# An antibody Fv on the charged face of a helix-turn-helix regulator

The binder covered two adjoining patches on its target, a helix-turn-helix transcriptional regulator from Bacillales. One was a helical face crowded with charged and polar side chains; the other was the end of a second helix, offering nonpolar side chains and exposed backbone.

Target sequence: MDNKKPFYKLKGYLAENGIKQRDLAKQIGMSEVSLSQKINRAGSTFTIDEVKKICEVLGISADDFFLTQSFQKWEKKVV

Starting antibody Fv: VH: QITLKESGPTLVKPTQTLTLTCTFSGFSLNKPLLGVSWIRQPPGKALEWLASIYLWDRKAYNPSLKSRLTVTKDTSKNQVVLTMTNMDPVDTATYYCARNIDFYFDYWGQGTLVTVSS VL: DIQMTQSPSSLSTSVGDRVTITCRASQDIEDELAWYQQKPGKAPKLLIYDADTLESGVASRFSGSGSGTDFTFTISSLQPEDVATYFCQQIAKLPATFGQGTKLEIK

This is the structural model for those sequences.
């Protein structure tokens, strides 16, 4: 039972805009490994400050990308 | 073709505020990691990054100079403006604007020499 | 801040010679290094990014190598138009920092 799914909307946004996780990590002062673990929710969680930095860099809403767990809504918008 | 050009005063007195304008063409700030930056080069010395500005008005400043720097943009005019307060003779340098992808600079303006003296 | 140390500070050699310039970072920057050429009175021109990736339109005689803290820039066969100052820059984190440059001249 997976109670923590990756931030798929963020992963999709990065892919759609050709932004590598390495490049985002560099912009926010985080290692690529740490960013990957936090995006995939593999035992690490973003701090509030980290979410703020990501949203500033990408020009995205924390509500839409970090507070929603709905994979279906993201897939609909991408199409 | 992508071009950038610096404009503004070439002579400034100590304590005055420097205002430089970068006018660019051939691209727009339409990607999150694409920015316009200001870099200076004192005569015979290394380049020094000053500030960057990006699509969503995200700004980054060199921490050693942050209290003296302001960068703004006018996307309708393809312009970026640098303001640097309290100029001193040690600030004499050629000032460049450049397009940056991530943290490197792929297109540069020709630069403008700014001399700070009484 | 990440300090970049370049050597030599100047170099004089002959057309057709192989030129090697080195750059050392004060901490590990993986492959996150760029090389620039600056001719007298002109702005820098990006030659190489990510340590070894040639920018589009840059001559193949230019190359870069290295990772971690030690990096090398090479001109395989020096041409007259290569007279310039060459700078490295770390692209790993802000503030962006540059080497002091290597002035390349022809004997």
């Amino acid at each position: 039972m997976d109670n923590k799914k990756p931030f798929y909307k963020l992963k999709g946004y990065l892919a759609e805009n050709g932004i590598k996780q390495r490049d985002l990590a560099k912009q926010i002062g985080m290692s690529e490994v740490s960013l990957s673990q936090k995006i995939n929710r593999a035992g690490s969680t973003f701090t509030i400050d980290e979410v703020k930095k990501i949203c500033e860099v990408l020009g995205i809403s924390a509500d839409d990308f970090f507070l929603t767990q709905s994979f279906q809504k993201w897939e609909k918008k991408v199409v | 073709q992508i071009t950038l050009k610096e404009s503004g005063p070439t002579l400034v007195k100590p304590t005055q505020t420097l205002t430089l304008t970068c006018t660019f063409s051939g691209f727009s700030l339409n990607k999150p990691l694409l920015g316009v930056s200001w870099i200076r080069q004192p005569p015979g010395k290394a380049l020094e990054w000053l500030a960057s500005i990006y699509l969503w008005d995200r700004k980054a400043y060199n921490p050693s100079l942050k209290s003296r720097l302001t960068v703004t943009k006018d996307t309708s005019k393809n312009q970026v403006v640098l303001t640097m307060t309290n100029m001193d003779p040690v600030d004499t340098a050629t000032y460049y604007c450049a397009r940056n992808i991530d943290f490197y600079f792929d297109y540069w303006g020709q630069g403008t020499l700014v001399t700070v003296s009484s | 801040d990440i300090q970049m140390t370049q050597s030599p500070s100047s170099l004089s050699t002959s057309v057709g010679d192989r030129v090697t310039i080195t750059c050392r970072a004060s901490q590990d920057i993986e492959d996150e290094l760029a090389w620039y050429q600056q001719k007298p009175g002109k702005a820098p021109k990006l030659l190489i990014y990510d340590a070894d990736t040639l920018e589009s339109g840059v001559a193949s005689r230019f190359s870069g190598s290295g990772s971690g803290t030690d990096f090398t820039f090479t001109i395989s066969s020096l041409q007259p138009e290569d007279v310039a100052t060459y700078f490295c820059q770390q692209i790993a984190k802000l503030p962006a920092t540059f080497g002091q440059g290597t002035k390349l001249e022809i004997k």

Residues are numbered sequentially along each chain, without an antibody numbering scheme. All structures and binding outcomes here were computed, and none was measured experimentally.

The polar face comprised target R22, D23, K26 and Q27. Light-chain carboxylates gathered around the two basic residues, while CDR-H3 lay against D23, K26 and Q27. CDR-H2 covered the other patch, target E56 through G59, and CDR-H1 spanned the two over target I19. Each step was compared with the parent sequence, meaning the best design up to that point.

## The heavy-chain loops across both patches

The first step paired heavy-chain W56I with D102W and scored below the parent sequence. W56 had hydrogen-bonded to the backbone of target L58 and rested on G59, while D102 had engaged target K26 and Q27. The variant could not be placed reliably on the target, and the cost could not be divided between the swaps.

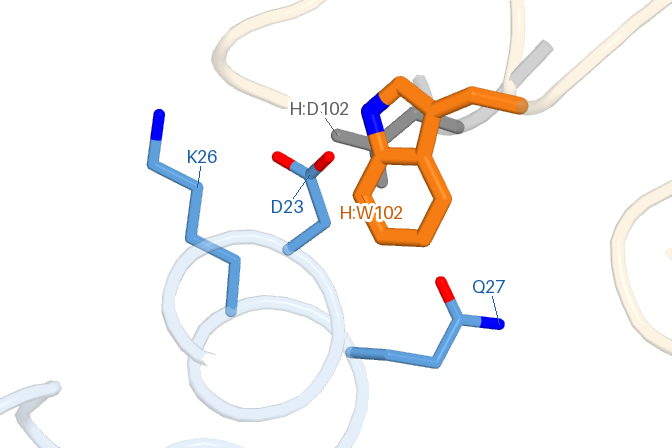
Heavy-chain D102W, with the old side chain in gray, the new one in orange, and target D23, K26 and Q27 in blue. Here and below, any dashes link polar atoms that lie close in one sampled model; the discussion ignores those that don't recur across predictions.

Heavy-chain R58V also scored below the parent sequence. The arginine had hydrogen-bonded to target Q27 and lain against E56 and V57. A valine side chain cannot supply that bond, which may have mattered in this background, although no dependable structure emerged.

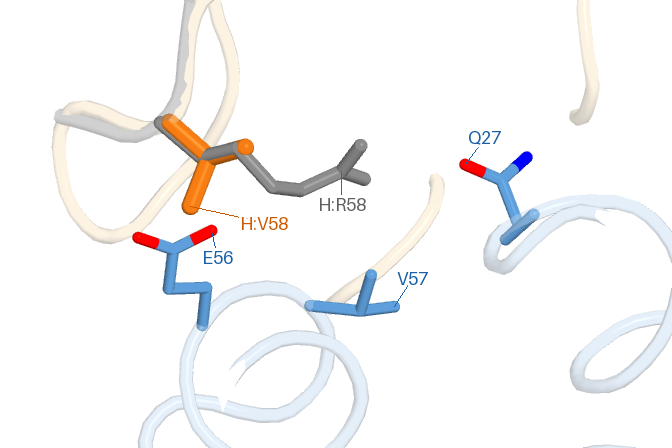
Heavy-chain R58V, overlaid on the earlier design's pose, with target Q27, E56 and V57.

Combining heavy-chain W56L and F103R put the design below the parent sequence. The swaps removed two aromatic rings, one from beside target G59 and one from against K26 and Q27. An arginine near target K26 might be repelled, but the binding geometry was uncertain and neither swap was tested alone.

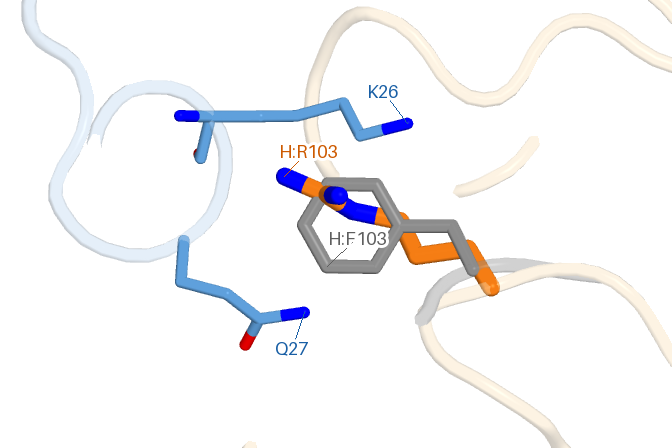
Heavy-chain F103R, superimposed on the earlier design's pose, beside target K26 and Q27.

With heavy-chain R58Q, the design again scored below the parent sequence. Glutamine can hydrogen-bond, but it is shorter than arginine and uncharged, so it may have been less able to span target Q27 and E56. Its contacts could not be established, and the starting design remained the parent sequence.

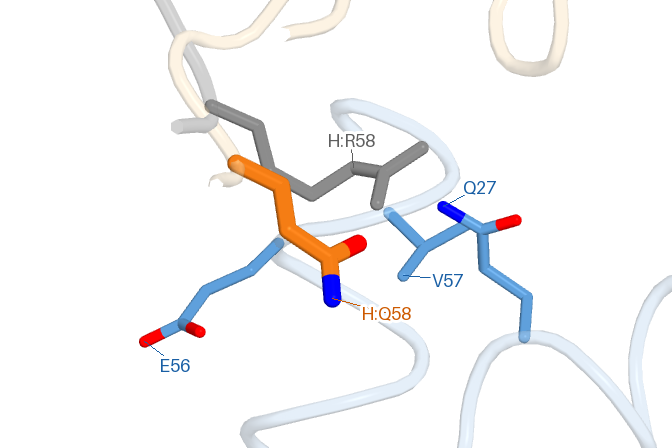
Heavy-chain R58Q near target Q27, E56 and V57.

Heavy-chain D102S scored above the parent sequence and was carried forward. Aspartate had formed a salt bridge with target K26 and a hydrogen bond with Q27, but sat close to the like charge of target D23. Serine hydrogen-bonded to both D23 and K26. A neutral hydroxyl can donate and accept, so it probably suited this mixed-charge site well enough to outweigh the lost salt bridge.

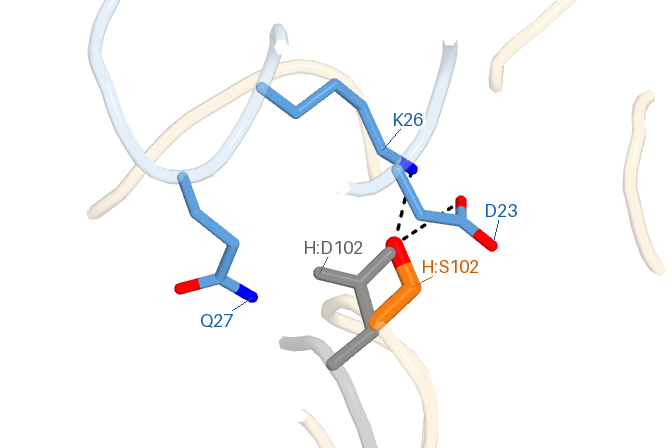
Heavy-chain D102S among target D23, K26 and Q27.

## The CDR3 loops around target K26

Light-chain A92Q scored level with the parent sequence and was not kept. Alanine and glutamine alike only grazed target K26. Heavy-chain S102 gained a backbone hydrogen bond to that lysine, without evident benefit.

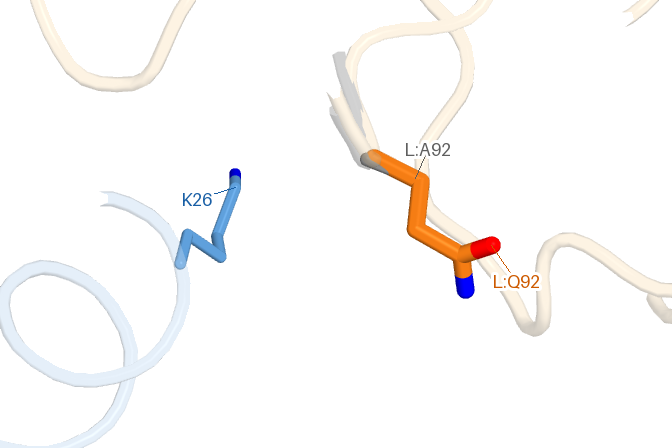
Light-chain A92Q beside target K26.

The next swap, heavy-chain S102R, scored far below the parent sequence. It removed the hydroxyl that had linked target D23 and K26, and left no trustworthy model of the complex. Although arginine could in principle pair with D23, its bulk and the nearby positive charges of target R22 and K26 probably counted against it.

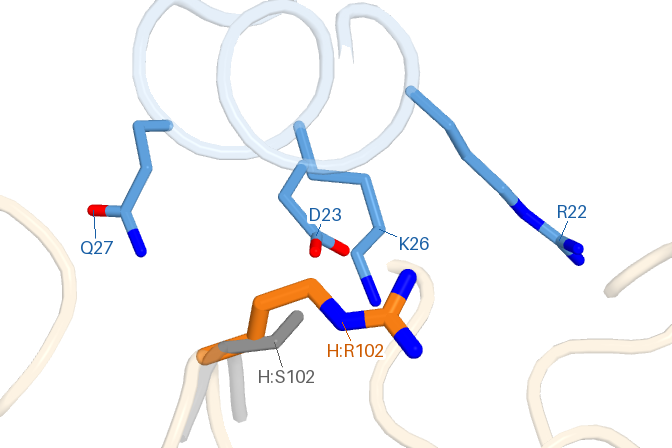
Heavy-chain S102R, laid over the earlier design's pose, with target R22, D23, K26 and Q27.

## CDR-H2, CDR-L3 and the helix ends

Together, heavy-chain A60R and light-chain I91H scored above the parent sequence, and both were retained. Alanine had made no lasting contact, whereas R60 reached target E56 to form a salt bridge. Light-chain H91 kept the backbone hydrogen bond to target K26 that isoleucine had made. The salt bridge was the visible difference, but this step could not show which swap helped.

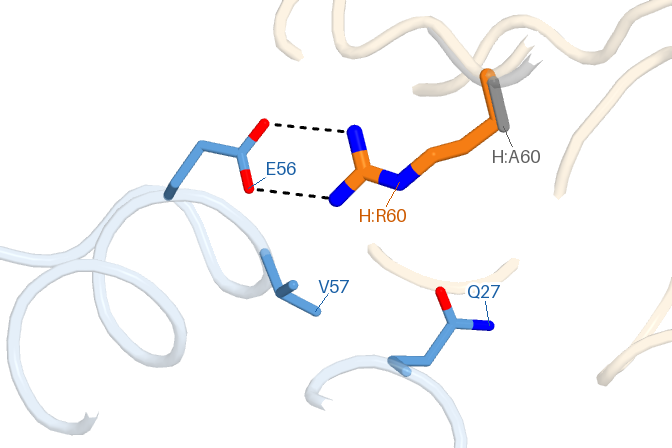
Heavy-chain A60R with target Q27, E56 and V57.

Heavy-chain R60L came out about even with the parent sequence, so arginine stayed. Leucine lost the salt bridge to target E56 and found no stable partner. That bridge therefore seemed to be worth little, as is common for exposed ion pairs, which pointed indirectly to light-chain H91 as a source of the preceding gain.

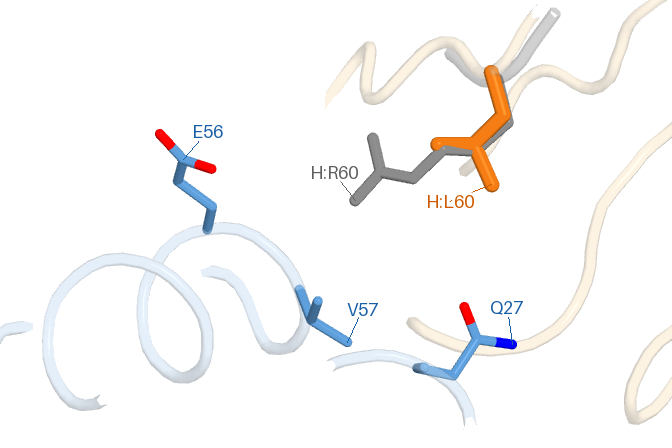
Heavy-chain R60L with target Q27, E56 and V57.

On its own, heavy-chain W56I scored below the parent sequence. Isoleucine still touched target G59, but the hydrogen bond to the L58 backbone disappeared. Tryptophan offers a broad ring and an NH donor together, and an aliphatic side chain apparently could not replace that combination.

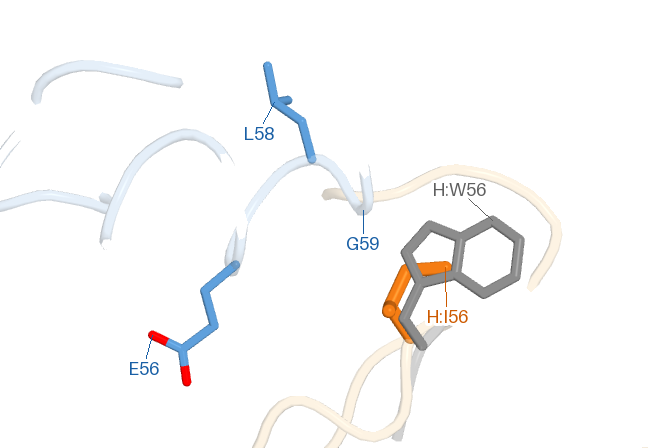
Heavy-chain W56I near target E56, L58 and G59.

A step joining heavy-chain Y54L and R58V scored above the parent sequence and replaced it. Leucine, like tyrosine, merely brushed target Q27. Valine kept the contact with target V57 but gave up those with Q27 and E56. Meanwhile, heavy-chain R60 left target E56 to hydrogen-bond with the side chain and backbone of Q27, and heavy-chain W56 settled against target L58.

R58V alone had been unfavorable when heavy-chain position 60 held alanine. Plausibly, R60 could now take over the bond to target Q27, although Y54L or the other intervening swaps may also have contributed.

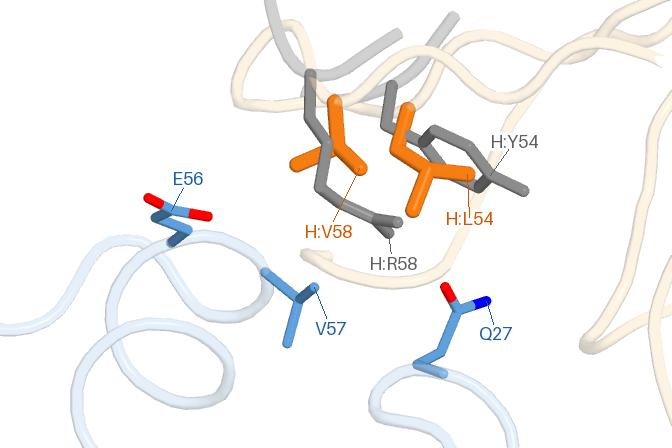
Heavy-chain R58V and Y54L with target Q27, E56 and V57.

Heavy-chain R60S scored on a par with the parent sequence and was set aside. Serine scarcely reached target Q27, losing both hydrogen bonds. However, heavy-chain L54 now lay against Q27, and heavy-chain S102 added a backbone hydrogen bond to target K26. These adjustments may have compensated, or position 60 may simply have contributed little.

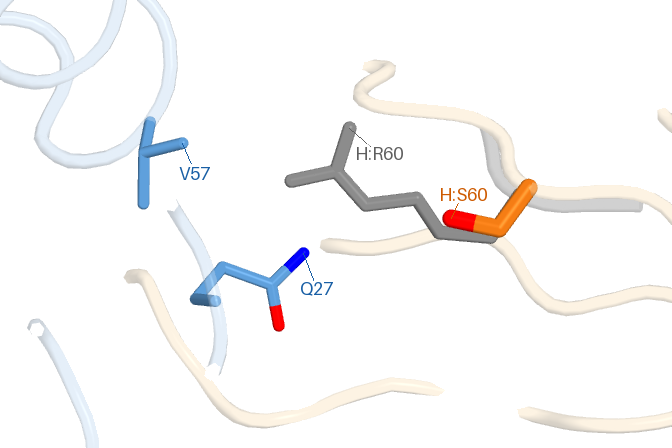
Heavy-chain R60S near target Q27 and V57.

## The light chain at target R22 and K26

Light-chain H91N dropped the design below the parent sequence. The backbone hydrogen bond to target K26 survived, and heavy-chain S102 gained one. However, light-chain E32 lost its packing against K26 and came near the like charge of target D23, while heavy-chain R60 lost a bond to target Q27. Histidine may therefore have acted by positioning its neighbors.

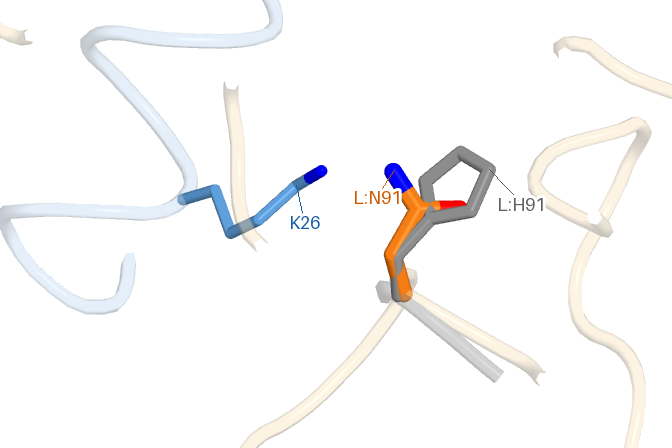
Light-chain H91N beside target K26.

The variant carrying heavy-chain L54D and light-chain E32D scored far below the parent sequence. D54 made only glancing contact with target V57, while D32 retained salt bridges to target R22 and K26. Elsewhere, heavy-chain S102 lost its hydrogen bonds to target D23 and K26, and light-chain E30 lost a salt bridge to R22. New contacts from heavy-chain V58 to target E56 and light-chain H91 to K26 did not make up the difference. Either a carboxylate near nonpolar surface or the shorter reach of D32 could have been responsible.

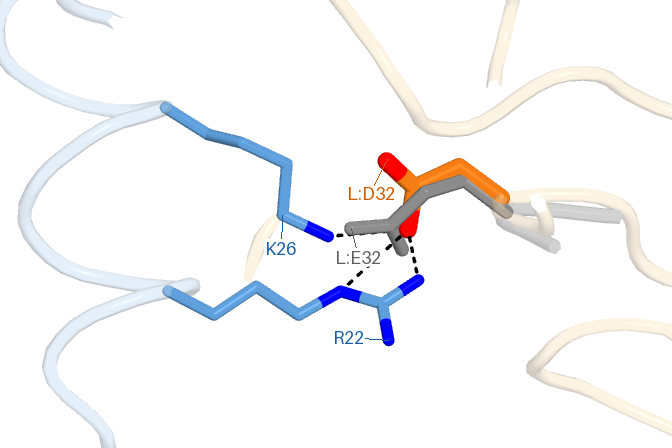
Light-chain E32D with target R22 and K26.

## The backbone at target L58 and G59

Heavy-chain W56E scored below the parent sequence. The glutamate still lay against target L58 and G59, but the backbone hydrogen bond was gone, consistent with a carboxylate's lack of a donor. CDR-H1 also shifted, with heavy-chain P32 meeting target N17 and heavy-chain L33 trading target I19 for L58.

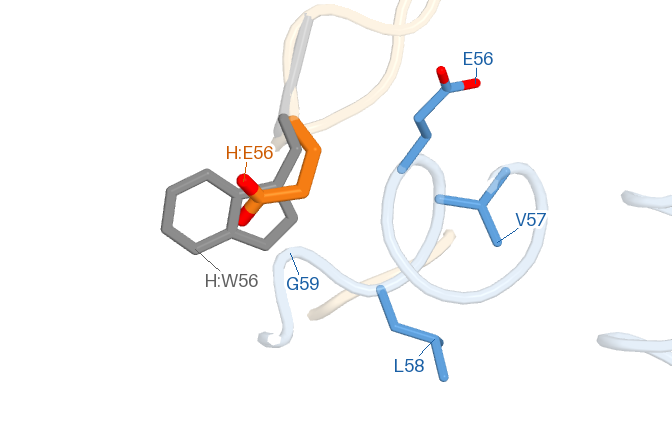
Heavy-chain W56E with target E56, V57, L58 and G59.

## What this surface wants from a binder

The best design carried heavy-chain Y54L, R58V, A60R and D102S with light-chain I91H. It scored far above the starting design, and its interface was predicted with moderate confidence.

Final Fv: VH: QITLKESGPTLVKPTQTLTLTCTFSGFSLNKPLLGVSWIRQPPGKALEWLASILLWDVKRYNPSLKSRLTVTKDTSKNQVVLTMTNMDPVDTATYYCARNISFYFDYWGQGTLVTVSS VL: DIQMTQSPSSLSTSVGDRVTITCRASQDIEDELAWYQQKPGKAPKLLIYDADTLESGVASRFSGSGSGTDFTFTISSLQPEDVATYFCQQHAKLPATFGQGTKLEIK

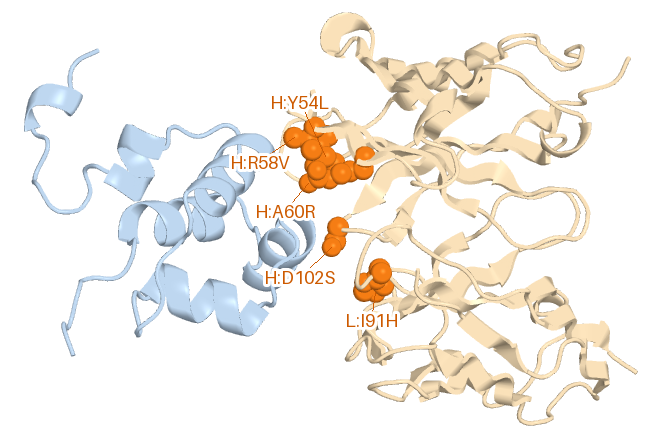
The whole final complex, with the target in pale blue, the binder in pale orange, and side chains that differ from the start as orange spheres.

On the polar face, the predictions favored a small, neutral hydrogen-bonding residue at heavy-chain 102, with serine preferred to aspartate and strongly preferred to arginine. Light-chain E30, D31 and E32 supplied negative charge around target R22, with E32 also reaching K26, and histidine was favored over asparagine at light-chain 91. Heavy-chain P32, L33 and F103 provided nonpolar contact, though none was varied alone.

On the other patch, the predictions favored tryptophan at heavy-chain 56, where it both packed and bonded to the target backbone. Valine served at heavy-chain 58 in the later background containing L54, while heavy-chain 60 tolerated quite different side chains. The modelled results argued against replacing that tryptophan, putting bulk or charge at heavy-chain 102, or combining an acid at heavy-chain 54 with a shortened one at light-chain 32.